Scientist: A phenylalanine on a helix sits at the centre of this site. The target is the Fic domain toxin of a Leptospira interrogans toxin-antitoxin system, possibly just one domain of it, and the binder is a nanobody, numbered sequentially along its chain.

The target sequence is: MNQKLFQSIEGKKKELDRLRPLSKSILEKLREQFFLEWTYNSNAIEGNTLSLHETDLVLRQGITIGNKSLREHFEVLNHKEGIDFIENTIKKKKIFPSI

The starting nanobody is: EVQLVESGGGLVQPGRSLTLSCAASGFTVRISIMGWYRQAPGKQRELVAAIGRTGTDYADSVKGRFTISRDNAKNSIYLQMNSLRPEDTALYYCAAIVKRGTLRLYWGQGTQVTVSS

Here is the predicted structure of the unmutated complex.
Amino acid sequence: MNQKLFQSIEGKKKELDRLRPLSKSILEKLREQFFLEWTYNSNAIEGNTLSLHETDLVLRQGITIGNKSLREHFEVLNHKEGIDFIENTIKKKKIFPSI
Amino acid sequence: EVQLVESGGGLVQPGRSLTLSCAASGFTVRISIMGWYRQAPGKQRELVAAIGRTGTDYADSVKGRFTISRDNAKNSIYLQMNSLRPEDTALYYCAAIVKRGTLRLYWGQGTQVTVSS
């Protein structure tokens, strides 16, 4: 009677184990999307006219946008450099927590 | 390895001129977006001039006084600074956007320009 329930639990455990690499990949994609949106929104507030898609082309696909200013390309990459600095500082504090 | 080496900074009197140079290695300046930034004490770093494949960009504060140029044979960019003012006093940085898979931003070490009587 309860044997079928235990077999179902073992089946779900195996399914979860198979999803672990996908879960890491999904989390990384969400992180990348968050940083993309952060870059876009911060630059847009300062008057940068690159769209979210154009910002993505510059940051992640290595594409320059021919009808956008050179300044706006530098602004996107400067913001990414700032994000990378902040993220690395947070990782260092997690490795060496306040003792 | 990408390297940017600035030169040509110094102490000059107001109204005089300087030419800054940035020698690039590890990539080709012809196909890259490059520029000059400056940072005065207590201020944020600001874009002064930029050069791409077909065009240039200038900060409003330097238009008509500064000229960015490129020499593809020397793999270098230059900043001609005319009619210098005390407000132009800053550490000047060469910057490059270089494709290394993605686009990456590279900086030189900077060259000091001081405009003072």
């Amino acid at each position: 009677m309860n044997q079928k329930l235990f077999q179902s639990i073992e089946g779900k455990k195996k399914e979860l184990d198979r999803l672990r690499p996908l879960s890491k990949s999904i989390l990384e994609k969400l992180r990348e999307q968050f940083f993309l949106e952060w870059t876009y929104n911060s630059n847009a507030i300062e008057g940068n006219t690159l769209s979210l898609h154009e910002t993505d082309l510059v940051l992640r696909q290595g594409i320059t946008i021919g009808n956008k200013s050179l300044r706006e390309h530098f602004e996107v990459l400067n913001h990414k450099e700032g994000i990378d600095f902040i993220e690395n500082t947070i990782k260092k504090k997690k490795i060496f927590p306040s003792i | 390895e990408v390297q940017l080496v600035e030169s040509g900074g110094g102490l000059v009197q107001p109204g005089r001129s300087l030419t800054l140079s940035c020698a690039a290695s590890g990539f080709t300046v012809r196909i890259s977006i490059m520029g000059w930034y400056r940072q005065a004490p207590g201020k944020q770093r600001e874009l002064v001039a930029a050069i791409g494949r077909t065009g240039t960009d200038y900060a409003d504060s330097v238009k008509g006084r500064f000229t960015i140029s490129r020499d593809n044979a020397k793999n270098s960019i230059y900043l001609q600074m005319n009619s210098l003012r005390p407000e132009d006093t800053a550490l000047y940085y060469c910057a490059a956007i270089v494709k290394r898979g993605t686009l990456r931003l590279y900086w030189g070490q900077g060259t000091q320009v001081t405009v003072s009587s």

How do they meet?

Colleague: That target residue, Phe74, is surrounded by the binder's Ile33, Tyr37, Leu47, Ala50, Ala95, Ile97 and Leu105. On either side, CDR2 covers target Leu70 and CDR3 covers target Leu77. All the structures and outcomes here are computed rather than measured.

Scientist: With that design as the template, how would you classify isoleucine 33 to leucine: affinity-enhancing, affinity-reducing or neutral?

Colleague: Strongly affinity-reducing, by prediction. Ile33, in CDR1, rests against target Thr64, Leu70, His73 and Phe74, while the leucine candidate has no reliable placement. The swap only moves a branch point, so shape may matter in these particular surroundings. The template keeps isoleucine.

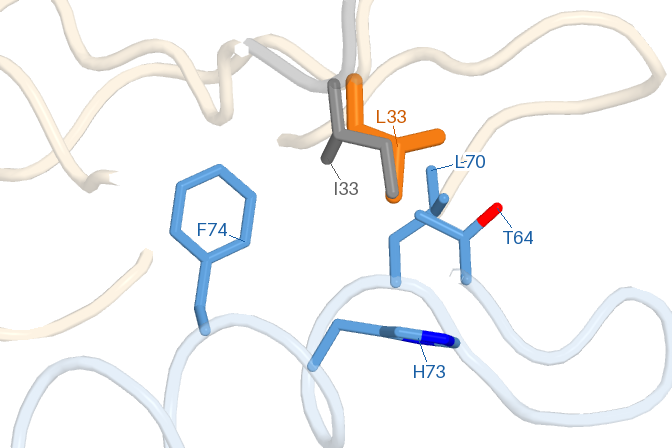
Isoleucine 33 to leucine, with the old side chain gray, the new one orange, and target Thr64, Leu70, His73 and Phe74 blue. Each close-up shows one of several predicted models, with close polar atoms joined by dashes; the text follows the consensus of the predictions, so the two can differ.

Scientist: What happens to binding if we go with alanine 95 to isoleucine?

Colleague: It is predicted to weaken. Ala95, at the base of CDR3, touches target Phe74, and with isoleucine the complex becomes uncertain. There is probably too little room beside the ring for a branched side chain, so alanine stays.

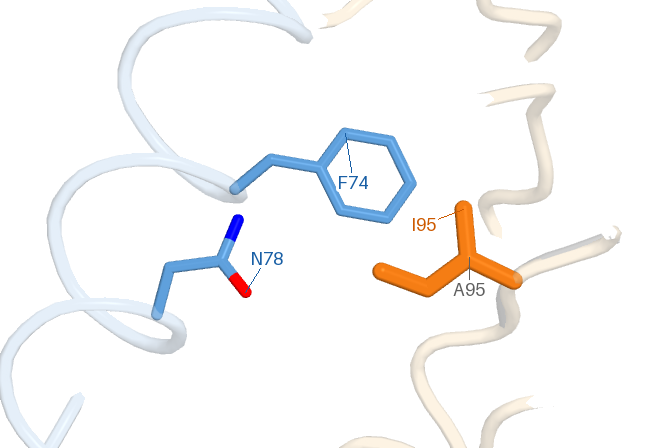
Alanine 95 to isoleucine, beside target Phe74 and Asn78.

Scientist: Is binding better after methionine 34 to leucine, or not?

Colleague: Not better; the prediction is about unchanged. Either CDR1 residue only grazes target Phe74. Elsewhere, binder Lys99 gains a hydrogen bond to the target's Gly62 backbone, while binder Ile33 loses target His73. The swap is left out.

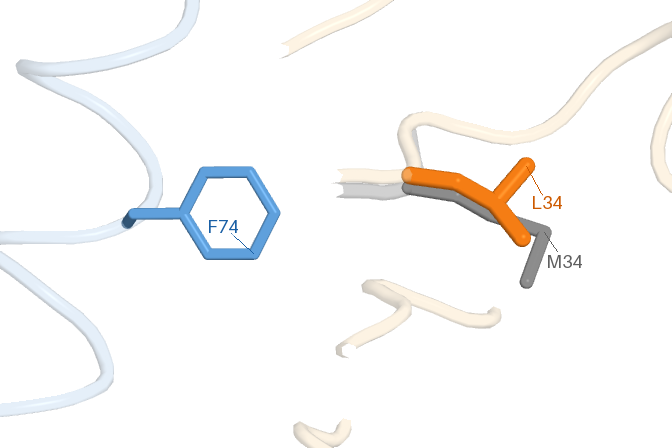
Methionine 34 to leucine, near target Phe74.

Scientist: Classify a candidate combining glycine 55 to alanine, isoleucine 97 to tryptophan and glycine 101 to alanine.

Colleague: Sharply affinity-reducing in the model, and not kept. In the template, Gly55 brushes target Leu70, Gly101 has no lasting contact, and Ile97 in CDR3 fits against target His73, Phe74 and Leu77. The candidate finds no convincing pose. Tryptophan may overcrowd that patch, but the swaps can't be judged separately.

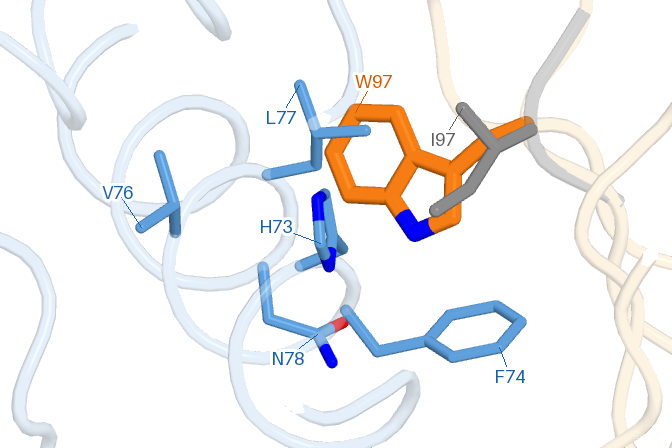
Isoleucine 97 to tryptophan, laid onto the earlier design's pose, with target His73, Phe74 and Leu77.

Scientist: What happens with glycine 55 to asparagine plus arginine 100 to glycine?

Colleague: Predicted binding improves, and both swaps enter the template. Asn55 in CDR2 lies against target Leu70, which glycine hardly reaches. Position 100 in CDR3 has no stable contact either way, but neighbouring Lys99 gains a hydrogen bond to the target's Gly62 backbone. Fuller coverage of the leucine or a more pliable loop could be responsible.

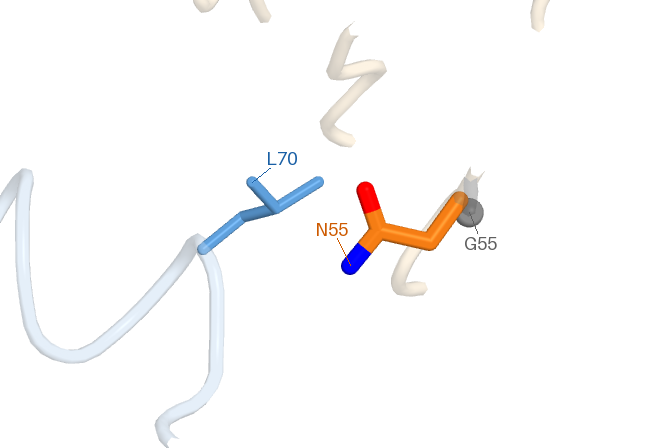
Glycine 55 to asparagine, beside target Leu70.

Scientist: Is binding better after glycine 35 to isoleucine with leucine 103 to valine?

Colleague: No, it's predicted to be far worse, so the template stands. Gly35 in CDR1 skims target Phe74, and Leu103 in CDR3 contacts target Val58, Gly62 and Leu77. The candidate can't be placed with confidence. Added bulk next to Phe74 is a plausible cause, though neither swap is isolated.

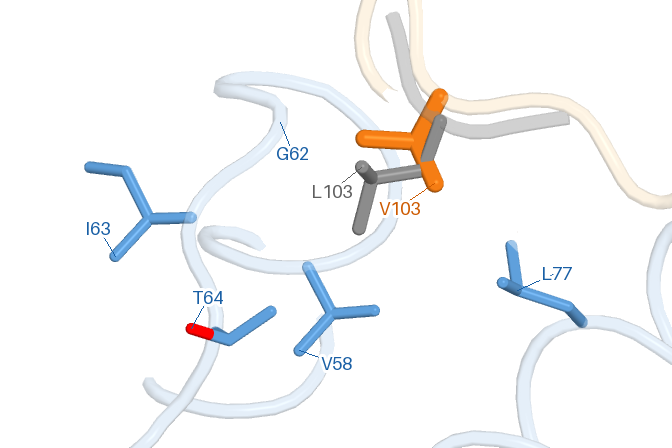
Leucine 103 to valine, laid onto the earlier design's pose, with target Val58, Gly62 and Leu77.

Scientist: Where do you class glycine 52 to lysine, threonine 102 to arginine and leucine 103 to serine together?

Colleague: As affinity-reducing, computationally, and they are dropped. Lys52 in CDR2 turns a glancing touch on target Leu70 into real contact and hydrogen-bonds to target Thr64. Arg102, replacing a barely engaged threonine, forms a salt bridge with target Glu32 but lies against the like-charged target Arg60. Ser103 trades leucine's hydrophobic contacts for hydrogen bonds to the target backbone at Val58, Leu59 and Gly62. Binder Ile33 loses Thr64, and binder Lys99 now touches Gly62 without its hydrogen bond. Repulsion and the cost of taking polar groups out of water may outweigh the new bonds.

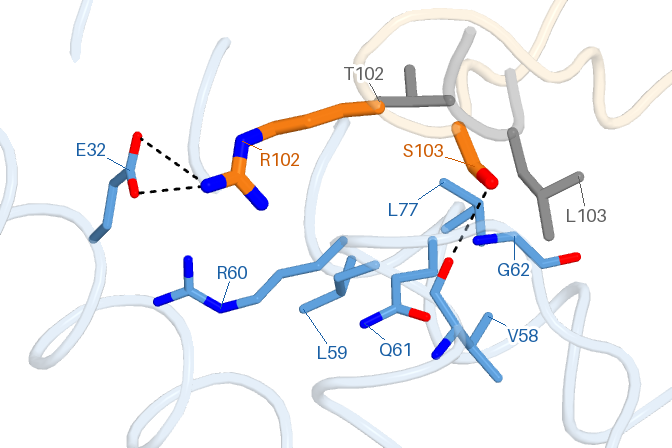
Leucine 103 to serine and threonine 102 to arginine, with target Glu32, Val58, Leu59, Arg60 and Gly62.

Scientist: What does alanine 50 to leucine do to binding?

Colleague: Modelled binding gets much weaker. Ala50 in CDR2 is tucked against target Leu70 and Phe74, and leucine leaves no dependable pose. The space seems to suit a methyl group and little more, so alanine remains.

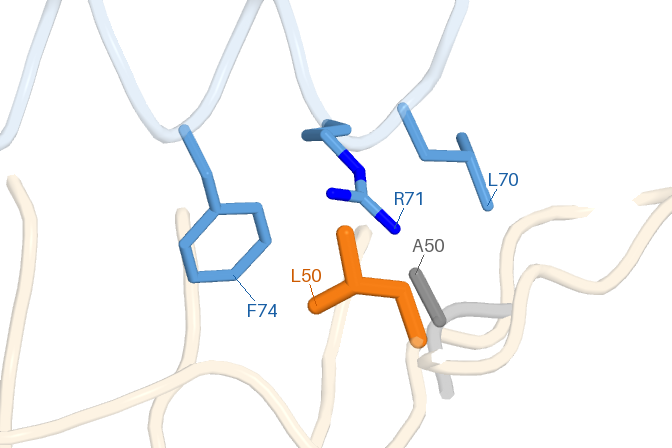
Alanine 50 to leucine, with target Leu70, Arg71 and Phe74.

Scientist: Is it better after asparagine 55 to valine, isoleucine 97 to leucine and lysine 99 to proline?

Colleague: No, far worse in the prediction, and none is adopted. The old residues all engage the target: Asn55 at Leu70, Ile97 around Phe74, and Lys99 at Gly62. With no trustworthy structure for the candidate, the contacts can't say which change hurts.

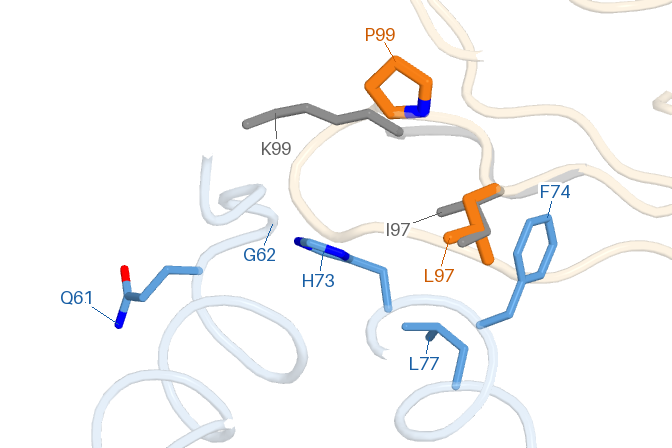
Isoleucine 97 to leucine and lysine 99 to proline, with target Gly62, His73, Phe74 and Leu77.

Scientist: Enhancing, reducing or neutral for threonine 102 to serine?

Colleague: Neutral, as predicted affinity goes. This CDR3 threonine only brushes target Leu59 and Arg60, and serine still brushes Leu59. The missing methyl apparently contributes little, and the template is unchanged.

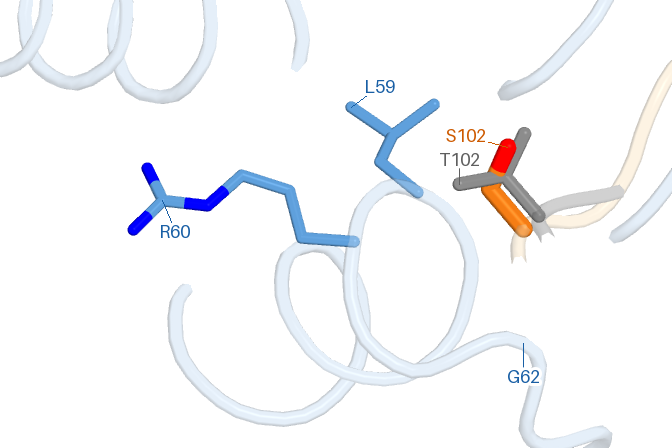
Threonine 102 to serine, near target Leu59, Arg60 and Gly62.

Scientist: What happens if we go with aspartate 57 to isoleucine?

Colleague: Computed binding falls steeply, so the swap is discarded. Asp57 in CDR2 leans on target Leu70 and hydrogen-bonds to the backbone of Leu70 and Arg71. The isoleucine candidate has no clear bound arrangement. Backbone amides at the start of a helix often need an acceptor, which a carboxylate probably supplies here and a hydrocarbon cannot.

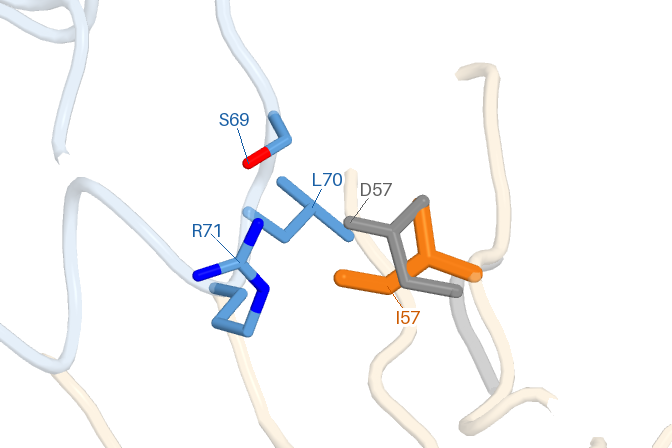
Aspartate 57 to isoleucine, with target Ser69, Leu70 and Arg71.

Scientist: Is binding better after aspartate 57 to glutamate, or not?

Colleague: Better, yes, by prediction, and Glu57 joins the template. It keeps the backbone hydrogen bonds and the contact with target Leu70, and also reaches target Ser69. The extra methylene seems to cover more surface while leaving the carboxylate in position.

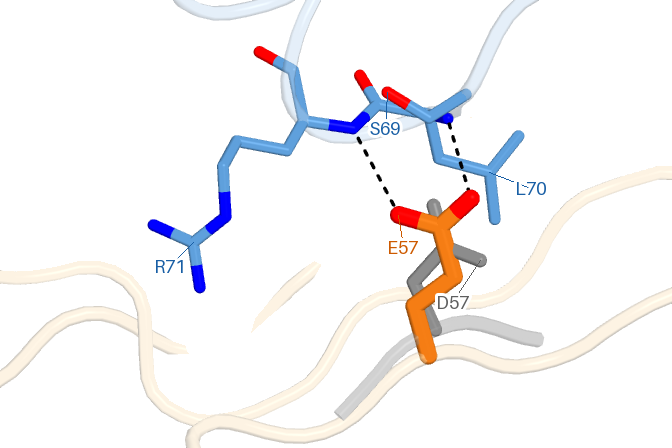
Aspartate 57 to glutamate, with target Ser69, Leu70 and Arg71.

Scientist: Classify leucine 103 to isoleucine paired with leucine 105 to isoleucine.

Colleague: Affinity-reducing in the model, so both CDR3 leucines stay. Ile103 shifts from target Val58 to Leu59 while keeping Gly62 and Leu77, and position 105 still meets target Phe74, Leu77 and Asn78. However, hydrogen bonds from binder Lys99 to target Gly62 and from binder Trp107 to target Glu81 disappear, suggesting that the pair displaces the loop.

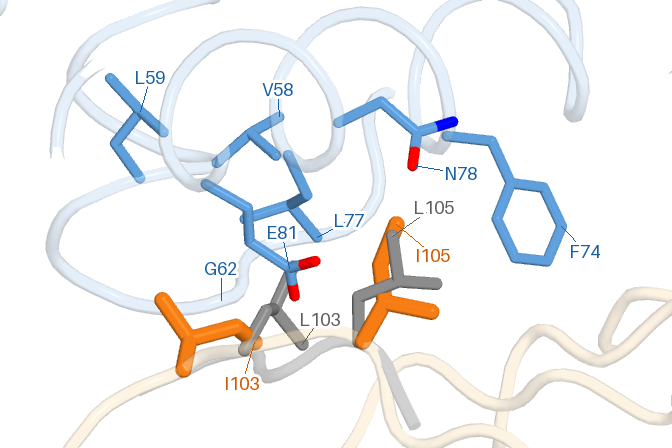
Leucine 103 to isoleucine and leucine 105 to isoleucine, with target Val58, Leu59, Phe74, Leu77 and Glu81.

Scientist: What happens with lysine 99 to proline alone?

Colleague: Nothing really; predicted binding is roughly unchanged, and the template keeps lysine. Proline gives up the hydrogen bond to target Gly62 and makes no lasting contact, so that bond looks dispensable. This also suggests that proline alone doesn't explain the drop seen alongside Val55 and Leu97.

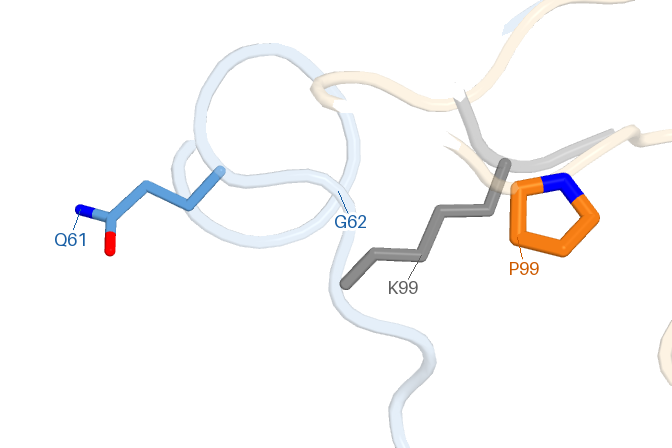
Lysine 99 to proline, near target Gln61 and Gly62.

Scientist: Does methionine 34 to serine make binding better?

Colleague: No, it's expected to be about the same, and methionine stays. Serine, like methionine and leucine, is only on the fringe of target Phe74, so the interface seems indifferent to this side chain.

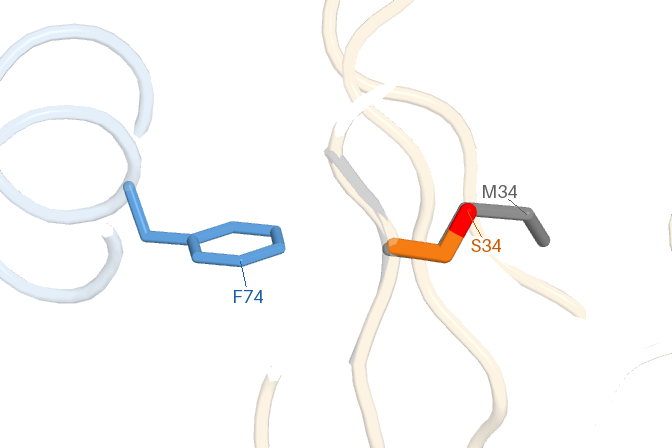
Methionine 34 to serine, near target Phe74.

Scientist: How would you classify isoleucine 33 to leucine, lysine 99 to proline and leucine 103 to valine together?

Colleague: Affinity-enhancing, by prediction, and this becomes the template. Leu33 keeps target Leu70, His73 and Phe74 but leaves Thr64. Pro99 loses lysine's hydrogen bond and just skims target Gln61 and Gly62. Val103 moves from target Val58 and Leu77 to Leu59 and Gln61, retaining Gly62.

Around them, binder Gly100 gains a backbone-to-backbone hydrogen bond with target Gln61, binder Ile97 reaches Gly62, and framework Arg45 forms a salt bridge with target Glu81. CDR3 may be settling differently, but no single swap earns the credit. Leu33 alone fares far worse in the starting design, so its effect appears to depend on context in a way the contacts don't explain.

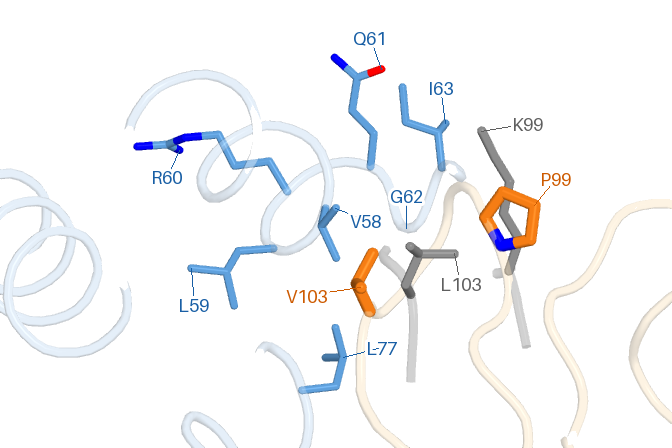
Leucine 103 to valine and lysine 99 to proline, with target Val58, Leu59, Gln61, Gly62 and Leu77.

Scientist: Which design comes out best overall?

Colleague: That one, carrying Leu33, Asn55, Glu57, Pro99, Gly100 and Val103. Its predicted binding is far better than the starting design's, with moderate confidence in the interface.

Its sequence is: EVQLVESGGGLVQPGRSLTLSCAASGFTVRISLMGWYRQAPGKQRELVAAIGRTNTEYADSVKGRFTISRDNAKNSIYLQMNSLRPEDTALYYCAAIVPGGTVRLYWGQGTQVTVSS

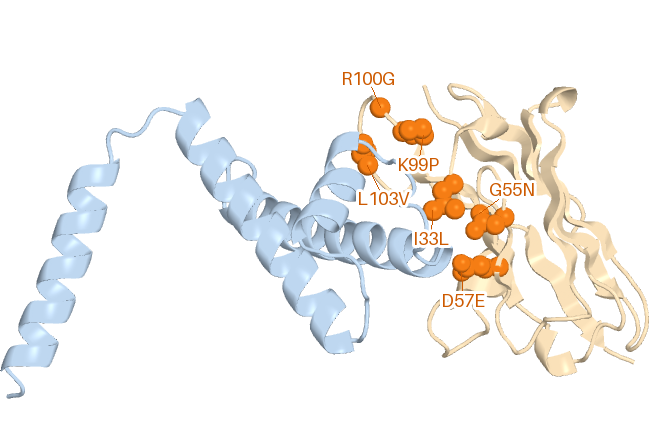
The whole final complex, with the target pale blue, the binder pale orange and side chains that differ from the start as orange spheres.

Scientist: So what does this target want from a binder?

Colleague: The predictions favor a close-fitting, largely hydrophobic surface over target Leu70, Phe74 and Leu77, supplied by binder Leu33, Tyr37, Leu47, Ile97 and Leu105. Binder positions 50 and 95 do better as alanine than with larger aliphatic side chains. Extra bulk at 35 and 97 also looks risky, though that evidence comes from combined swaps.

At the rim, they favor a carboxylate at binder position 57, preferably glutamate, facing the backbone of target Leu70 and Arg71, with Asn55 alongside. Binder Tyr37 hydrogen-bonds to target Asn78, and binder Arg45 and Trp107 pair with target Glu81. In CDR3, the favored combination lays Pro99, Gly100 and a nonpolar Val103 along the target stretch from Leu59 to Gly62, while the single swaps at 34 and 102 change little.

They argue against crowding Phe74, replacing the acid at 57 with a hydrocarbon, or assuming that extra polar contacts make up for lost hydrophobic ones. Similar side chains at 33 and 103 are best judged together with the rest of the design.